Side-chain replacements in a minibinder designed against ribonuclease Z

The target is ribonuclease Z from Oscillospiraceae, or possibly one domain of it. The site consists mostly of loops, rich in arginine and interspersed with aromatic and other nonpolar side chains.

Target sequence: MNLIVVLDDRNGMLFNHRRQSRDRVLTDRILEISGGKLTVDSYTAELFDKTSADLQICANPLLTAKQGDWCFLETLSPAPVVQKIEKLVVYRWNRIYPSDLKFDLDLSVMKQISTTDFAGFSHEKITEEVYLP

Starting sequence of the 78-residue minibinder: QLSRREILRNFERETPRIPPGYFEQLRYQLASNDDEEDEEGGDGGKPFTLADFIKFIKHLQKEFGKLPKKFLEQLKAA

In silico complex, binder last:
């Protein structure tokens, strides 16, 4: 699967069952790179206009996503299925938010193949990093 | 007298050691209880309860130390 995550400066993903932030420019970018097809849970699905996206909504996107699928993950650690990752796209808020779930994959053992900054709607700078295992 | 938003704005101004993102996320979570106004909207779907707020405050105090007593009293009253 191709995995998308969004992290704060301390690799935080989530706080008290809620996403750290949202940004419509980022949401649009995620649809662009995934070709408009995403595997997500019901919480994450609410970020997207269902007329603009082809969503596979499931309880655990990490288990449902198949080879070549794009998975956008906000609520779980991907560590149990690290072997399943074909491409990792990390977005960074460039902010420090509260968190009680951290992204815990070791990026130093992956090959970073690109980094790009862009302006969000409510975030001055969002950073896109692309990794290959 | 003061709205919850005004209390939070004053607190943010008085505590520059707390990263702005903490207040940003708290306002984002509070917007989940309002159905209006916010350009980004709130988190959607889930009410932000008193228990959620208490958990947020405990998290702040664990990380940055005790908050001003005045702030806590104003929030309880609001």
């Amino acid at each position: 699967m191709n995995l998308i995550v969004v992290l704060d400066d301390r690799n935080g993903m989530l706080f008290n069952h809620r996403r750290q932030s949202r940004d419509r420019v980022l949401t649009d970018r995620i649809l662009e790179i995934s070709g408009g097809k995403l595997t997500v849970d019901s919480y994450t699905a609410e970020l997207f206009d269902k007329t603009s996206a082809d969503l596979q909504i499931c309880a655990n996107p990490l288990l449902t996503a198949k080879q070549g699928d794009w998975c956008f993950l906000e609520t779980l650690s991907p560590a149990p299925v690290v072997q399943k990752i074909e491409k990792l796209v990390v977005y960074r808020w460039n902010r420090i938010y509260p968190s009680d779930l951290k992204f815990d994959l070791d990026l130093s053992v992956m090959k970073q193949i690109s980094t790009t900054d862009f302006a969000g709607f409510s975030h001055e700078k969002i950073t896109e990093e692309v990794y290959l295992p | 007298q003061l709205s919850r938003r005004e209390i939070l704005r004053n607190f943010e101004r008085e505590t520059p050691r707390i990263p702005p993102g903490y207040f940003e996320q708290l306002r984002y979570q509070l917007a989940s209880n309002d159905d209006e106004e916010d350009e980004e909207g709130g988190d959607g779907g889930k009410p932000f309860t008193l228990a959620d707020f208490i958990k947020f405050i405990k998290h702040l105090q664990k990380e940055f130390g005790k908050l001003p007593k005045k702030f806590l009293e104003q929030l309880k009253a609001a």

All structures and binding changes described here are computed predictions, not laboratory measurements. Each mutant is made from the best design so far, called the reference, and is compared with it.

The replacement Q25F is predicted to be strongly favorable for binding. In helix 2 of the binder, Gln25 lies against target Phe15, Gln20 and Pro98. Phenylalanine keeps these neighbors and also reaches target Arg18. Its ring probably suits the nonpolar surfaces of Phe15 and Pro98 better than a polar amide does. This mutant becomes the reference.

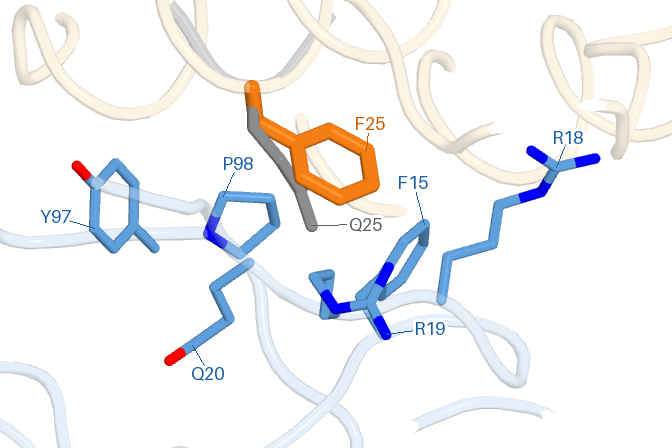
Q25F beside target Phe15, Arg18, Gln20 and Pro98, with the old side chain in gray, the new one in orange and target residues in blue. Each close-up shows one of several predicted models, with close polar atoms joined by dashes; the discussion ignores those that don't recur across predictions.

With F25Q, G44R and P47D, the modelled complex seems much more loosely bound. The pose shifts, and the restored Gln25 hydrogen-bonds to the target backbone at Arg19 and Gln20, leaving target Phe15 to binder Leu26. In the binder's long loop, neither Arg44 nor Asp47 holds a steady contact, and the backbone bond from position 47 to target Arg18 disappears. The salt bridge from binder Glu24 to target Arg95 also breaks. Loss of the ring probably contributes, although the loop replacements may share the cost.

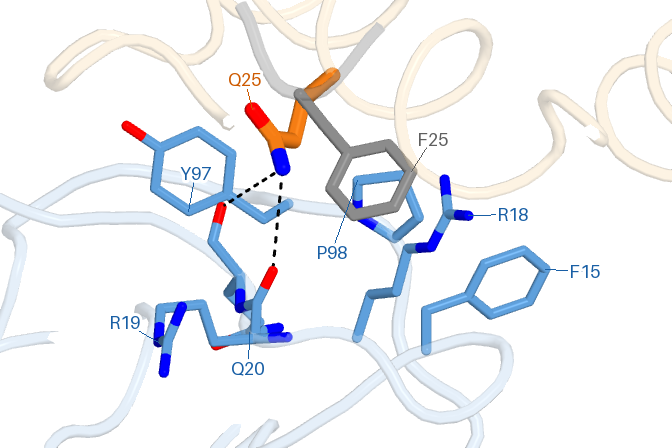
F25Q with target Phe15, Arg19, Gln20, Tyr97 and Pro98.

Consider P19E, Y28W and E40W. Relative to the reference, the predicted affinity is neither raised nor lowered. Binder Glu19 touches target Ile96 as the proline did. Trp28, in binder helix 2, still covers target Arg19, Ser21 and Arg22, adding Gln20 but giving up a hydrogen bond to Arg19. In the binder loop, Trp40 removes a negative charge near target Asp23 but loses contact with target Phe121 and Ser122. Gains and losses may cancel, and the replacements are not kept.

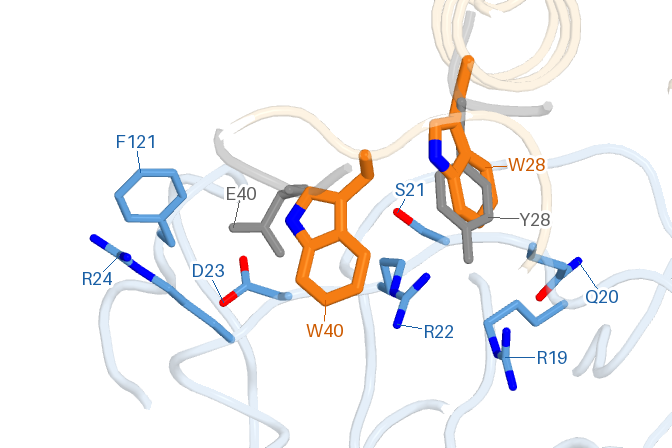
Y28W and E40W with target Arg19 through Arg24 and Phe121.

On this prediction, F11I, F56T and E73A together would make binding stronger. Only position 56, in binder helix 3, is at the interface, where phenylalanine touches target Phe15 and Pro98 and the smaller threonine touches only Phe15. Less bulk may help at a patch that binder Phe25 also occupies, but the replacements in helices 1 and 4 could matter too. All three are carried forward.

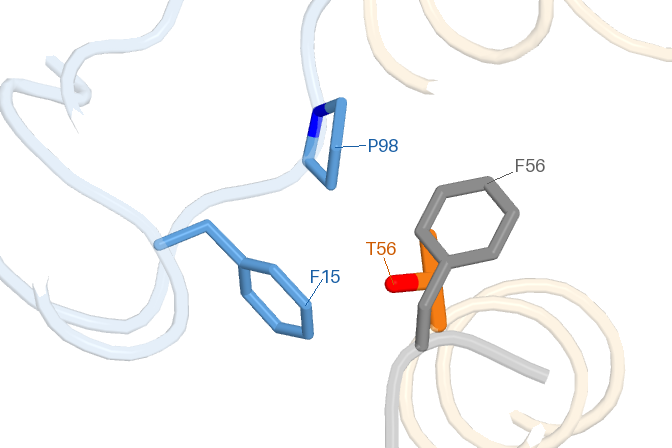
F56T with target Phe15 and Pro98.

Given R4M, T15S and L72K, the binder is expected to bind the target more readily. These positions lie in helix 1, the following loop and helix 4, and none has a steady target contact before or after. A hydrogen bond from binder Glu24 to target Tyr97 is lost, so the contacts do not explain the gain. This mutant becomes the reference.

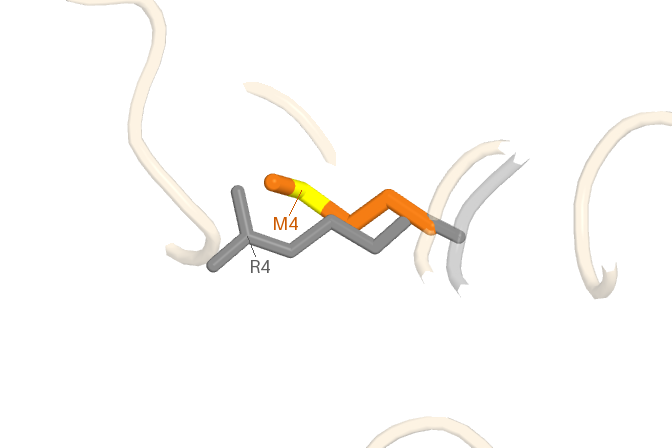
R4M, with no target residue near enough to be drawn.

The E63N variant is predicted to bind about as tightly as the reference. Glu63, in binder helix 3, forms a salt bridge with target Arg10, which the shorter, neutral asparagine hardly reaches. Meanwhile, binder Thr56 gains contact with target Pro98, and binder His59 bonds to the backbone of target Ser99. The bridge appears either to matter little or to be compensated. The reference keeps Glu63.

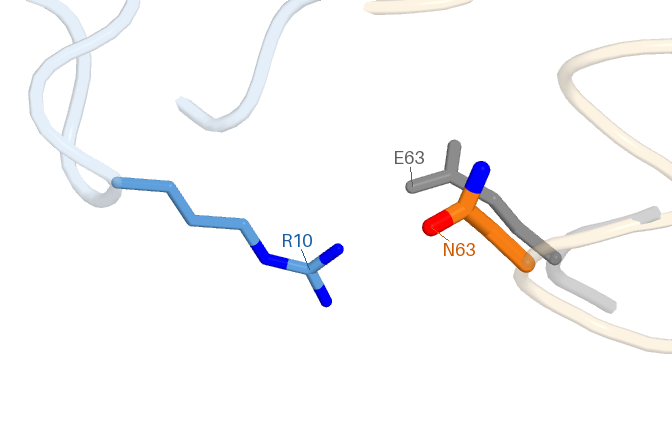
E63N with target Arg10.

The combination of F25L, Q29Y and D43Q is computed to be unfavorable. In binder helix 2, Leu25 retains the neighbors of the phenylalanine, and Tyr29 bonds to the target backbone at Phe15, Arg18 and Arg19. The clearest loss is in the binder loop, where Asp43 forms salt bridges with target Arg18 and Arg19 and a hydrogen bond with target Tyr43. Glutamine makes none of these and only grazes target Arg22. Removing the charge is a plausible cause, though it is not tested alone, and the reference stands.

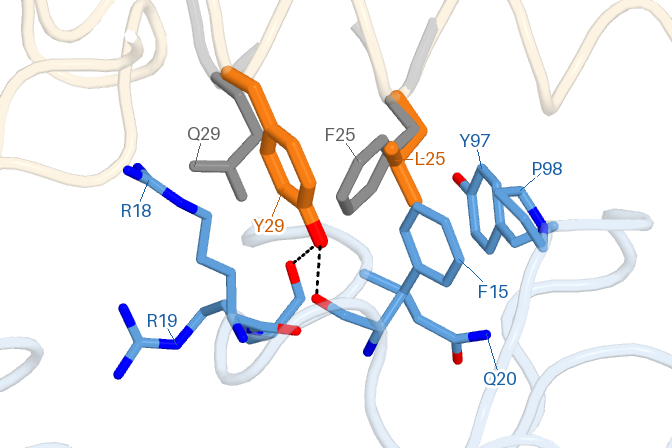
F25L and Q29Y with target Phe15, Arg18, Arg19, Gln20 and Pro98.

With G44K and Q74A, the modelled complex seems more tightly bound. Lys44 in the binder loop, like the glycine before it, only brushes target Glu46, and position 74 in helix 4 has no steady contact in either form. The backbone bond to target Arg22 passes from binder Gly42 to Glu39, and binder Lys46 comes to rest on target Tyr43. A less flexible loop or a weak attraction to target Glu46 may help, as may the preference of alanine for helices. Both replacements enter the reference.

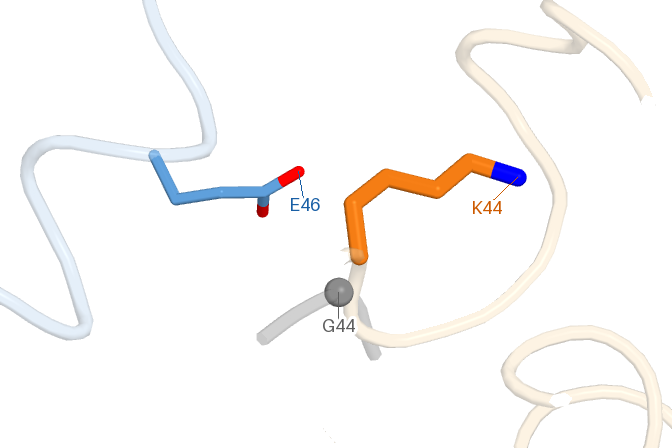
G44K with target Glu46.

Consider D38H and T56M. The predicted affinity falls far below that of the reference. Binder loop position 38 has no steady contact as either residue. Met56 keeps target Phe15 and extends to Pro98, while binder His59 loses its own contact with that proline. The longer side chain may crowd this patch, although an indirect effect of removing an acidic loop residue cannot be excluded.

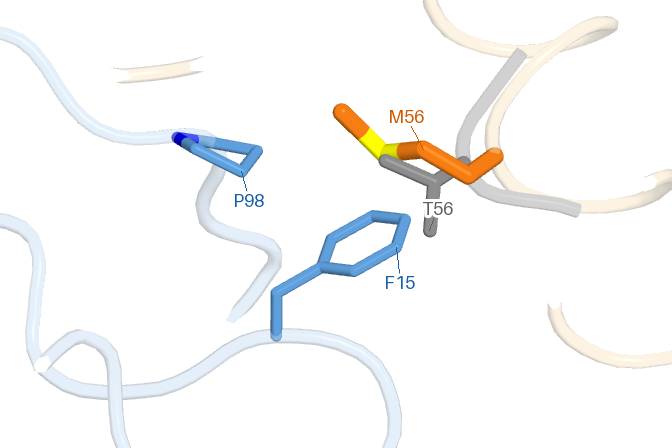
T56M with target Phe15 and Pro98.

On this prediction, K46R would make binding essentially no different. Arginine at this binder loop position preserves the positive charge, the backbone hydrogen bond to target Arg18 and the contact with target Tyr43, though it no longer lies against Arg18. Either long, basic side chain seems to serve, and lysine is retained.

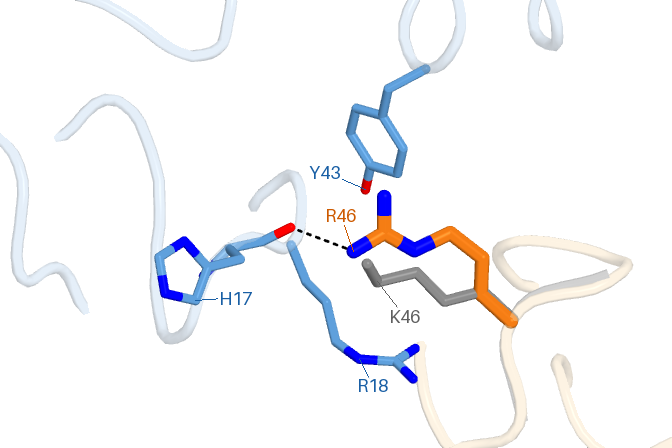
K46R with target His17, Arg18 and Tyr43.

Carrying E24Q, K44D and D52L, the binder is expected to bind the target far less readily. Gln24, in binder helix 2, makes a hydrogen bond to target Arg95 in place of a salt bridge. Leu52, in binder helix 3, still touches target Asn16 and Arg18 but cannot reproduce the hydrogen bond and salt bridge of the aspartate. A new bridge from binder Asp44 to target Arg22 does not rescue the mutant, which suggests that the placement of acidic groups matters on this basic surface.

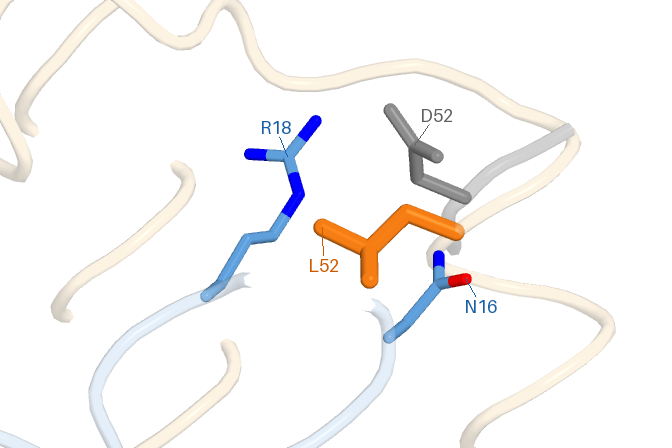
D52L with target Asn16 and Arg18.

The variant with I18V, D34E and K44P is predicted to bind less tightly than the reference. The first two are conservative replacements in binder loops, without steady target contacts. Pro44 settles against target Arg22, Glu46 and Leu47, and the backbone bond to Arg22 returns from binder Glu39 to Gly42. Closer contact thus brings no net benefit, perhaps because proline constrains the loop unsuitably or removes a useful charge.

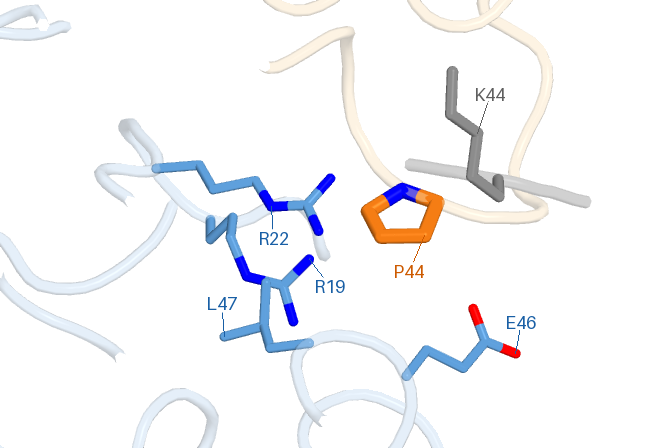
K44P with target Arg19, Arg22, Glu46 and Leu47.

Together, D43Y, K46M and P47Y are computed to be unfavorable. All lie in the long binder loop, where positions 46 and 47 keep their backbone bonds to target Arg18 despite the new side chains. The tyrosine at binder position 43 exchanges a salt bridge with target Arg19 for a hydrogen bond and loses the bond to target Tyr43. As with D43Q, the result points to a role for the small, charged aspartate without isolating it.

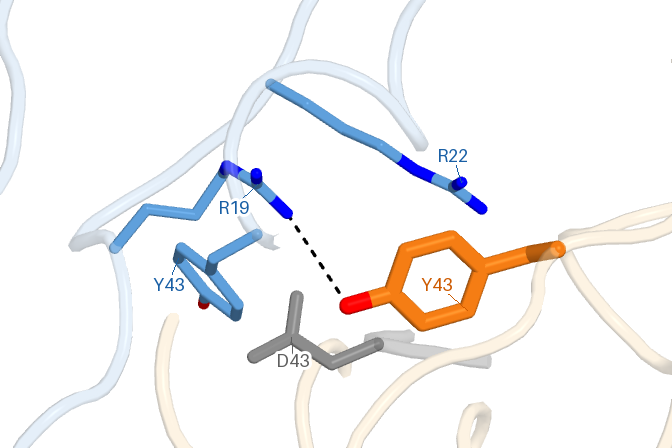
D43Y with target Arg19, Arg22 and Tyr43, the old binder being laid onto the new pose.

With P20E, Y28E and D52Y, the modelled complex seems much more loosely bound. In binder helix 2, Glu20 loses a marginal contact with target Arg95, and Glu28 abandons the surface that tyrosine covers on target Arg19, Ser21 and Arg22. Nearby arginines are apparently not enough to secure a salt bridge. Binder Tyr52, like the earlier leucine, touches target Asn16 and Arg18 without the polar bonds of aspartate. The losses at positions 28 and 52 are both plausible causes.

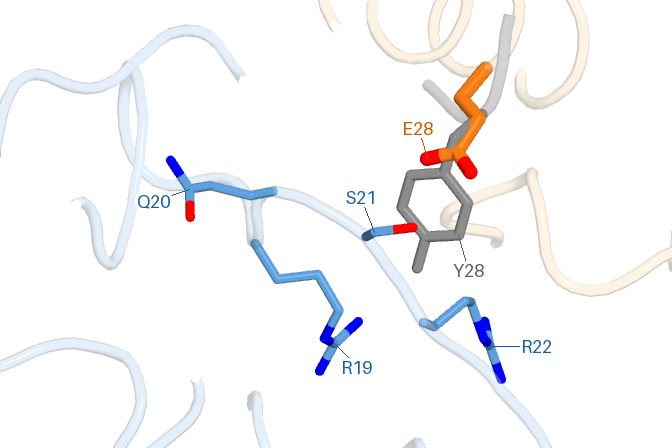
Y28E with target Arg19, Gln20, Ser21 and Arg22.

Consider F25S and E39D. Relative to the reference, the predicted affinity is greatly lowered. Binder Ser25 bonds to the backbone of target Gln20 and touches Tyr97 and Pro98, but no longer meets Phe15. In the binder loop, the shorter Asp39 rests against target Arg24 and loses the backbone bond to Arg22. The result fits a preference for a large nonpolar group at position 25, though E39D may contribute.

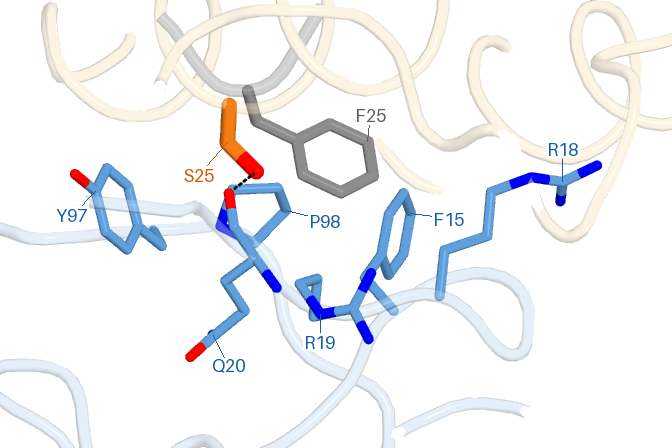
F25S with target Phe15, Gln20, Tyr97 and Pro98.

On this prediction, F25P and K44G would make binding much weaker. Binder Pro25 touches target Gln20 and Tyr97, leaving Phe15 and Pro98 to binder Leu26, and binder Tyr28 loses target Arg19 and Arg22. Besides removing the aromatic ring, proline lacks a backbone amide hydrogen and may distort helix 2. Binder Gly44 makes no steady contact and undoes part of an earlier favorable pair of replacements.

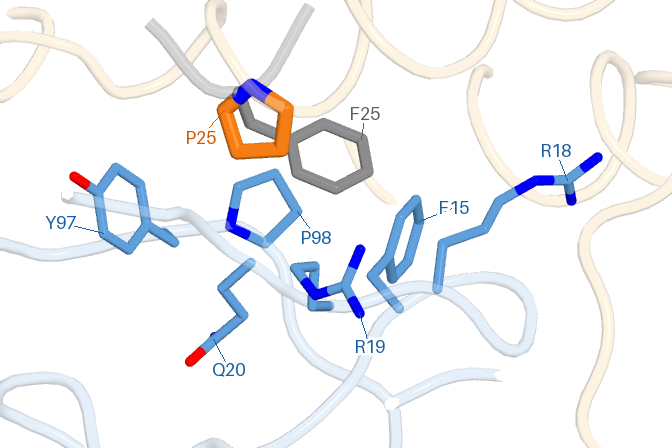
F25P with target Phe15, Gln20, Tyr97 and Pro98.

Bearing G21L, Y22L and T56L, the binder is expected to bind far less readily. Tyr22, in binder helix 2, hydrogen-bonds to target Arg10 and lies against Tyr97 and Pro98, whereas leucine holds none of these contacts. Binder Leu21 meets target Arg95 and Ile96, while binder Pro19 loses Ile96. Binder Leu56 reaches target Pro98, as the methionine did. Loss of the tyrosine and crowding by the added bulk may both be responsible.

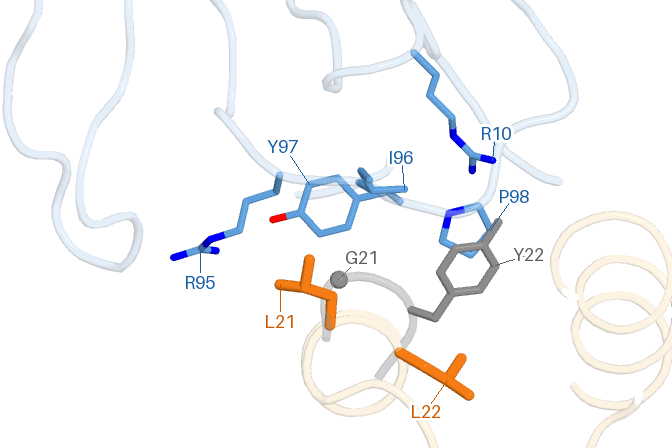
Y22L and G21L with target Arg10 and Arg95 through Pro98.

The E24L variant is predicted to bind less tightly than the reference. Leucine in binder helix 2 still touches target Arg95 but cannot pair with its charge as glutamate does. Because this replacement is made alone, it supports a contribution from the salt bridge that nonpolar contact does not supply. Glu24 is retained.

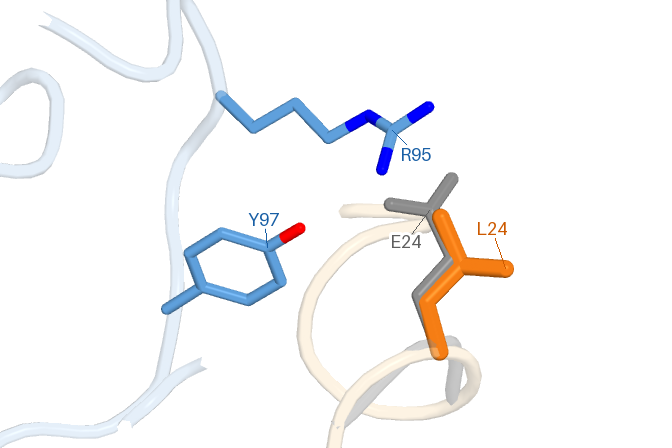
E24L with target Arg95 and Tyr97.

The best design overall carries R4M, F11I, T15S, Q25F, G44K, F56T, L72K, E73A and Q74A. It is predicted to bind far better than the starting design, and its interface is modelled with confidence.

Final sequence: QLSMREILRNIERESPRIPPGYFEFLRYQLASNDDEEDEEGGDKGKPFTLADFIKTIKHLQKEFGKLPKKFKAALKAA

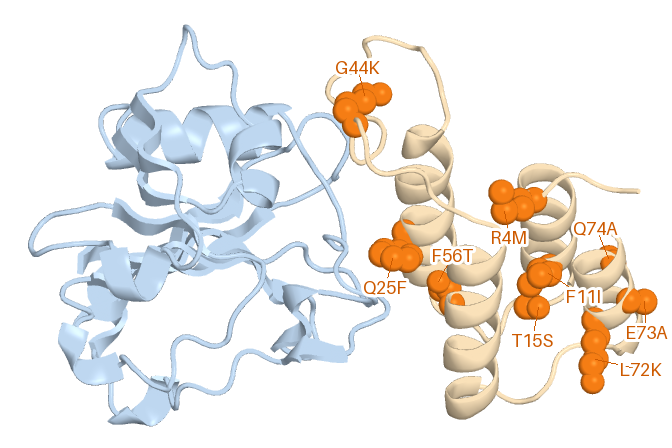
The final complex, with the target in pale blue, the binder in pale orange and side chains that differ from the start as orange spheres.

The predictions favor a binder whose helix 2 presents aromatic side chains to the target loops. The best supported is Phe25, against target Phe15, Gln20 and Pro98. Binder Tyr22 links target Arg10 with Tyr97 and Pro98, and binder Tyr28 covers target Arg19, Ser21 and Arg22, where tryptophan also appears tolerated. Around these rings, the predictions favor acidic residues paired with particular target arginines: binder Glu24 with Arg95, Asp43 with Arg19, and Asp52 with Arg18. Of these preferences, only those at positions 24 and 25 rest on single replacements.

Elsewhere on the binder, the favored designs have a small threonine at position 56 and lysine at 44, while position 46 accepts arginine and position 63 can give up its salt bridge. The predictions argue against polar residues or proline at 25, loss of the rings at 22 and 28, neutral residues at 24, 43 and 52, and, more tentatively, bulky nonpolar side chains at 56.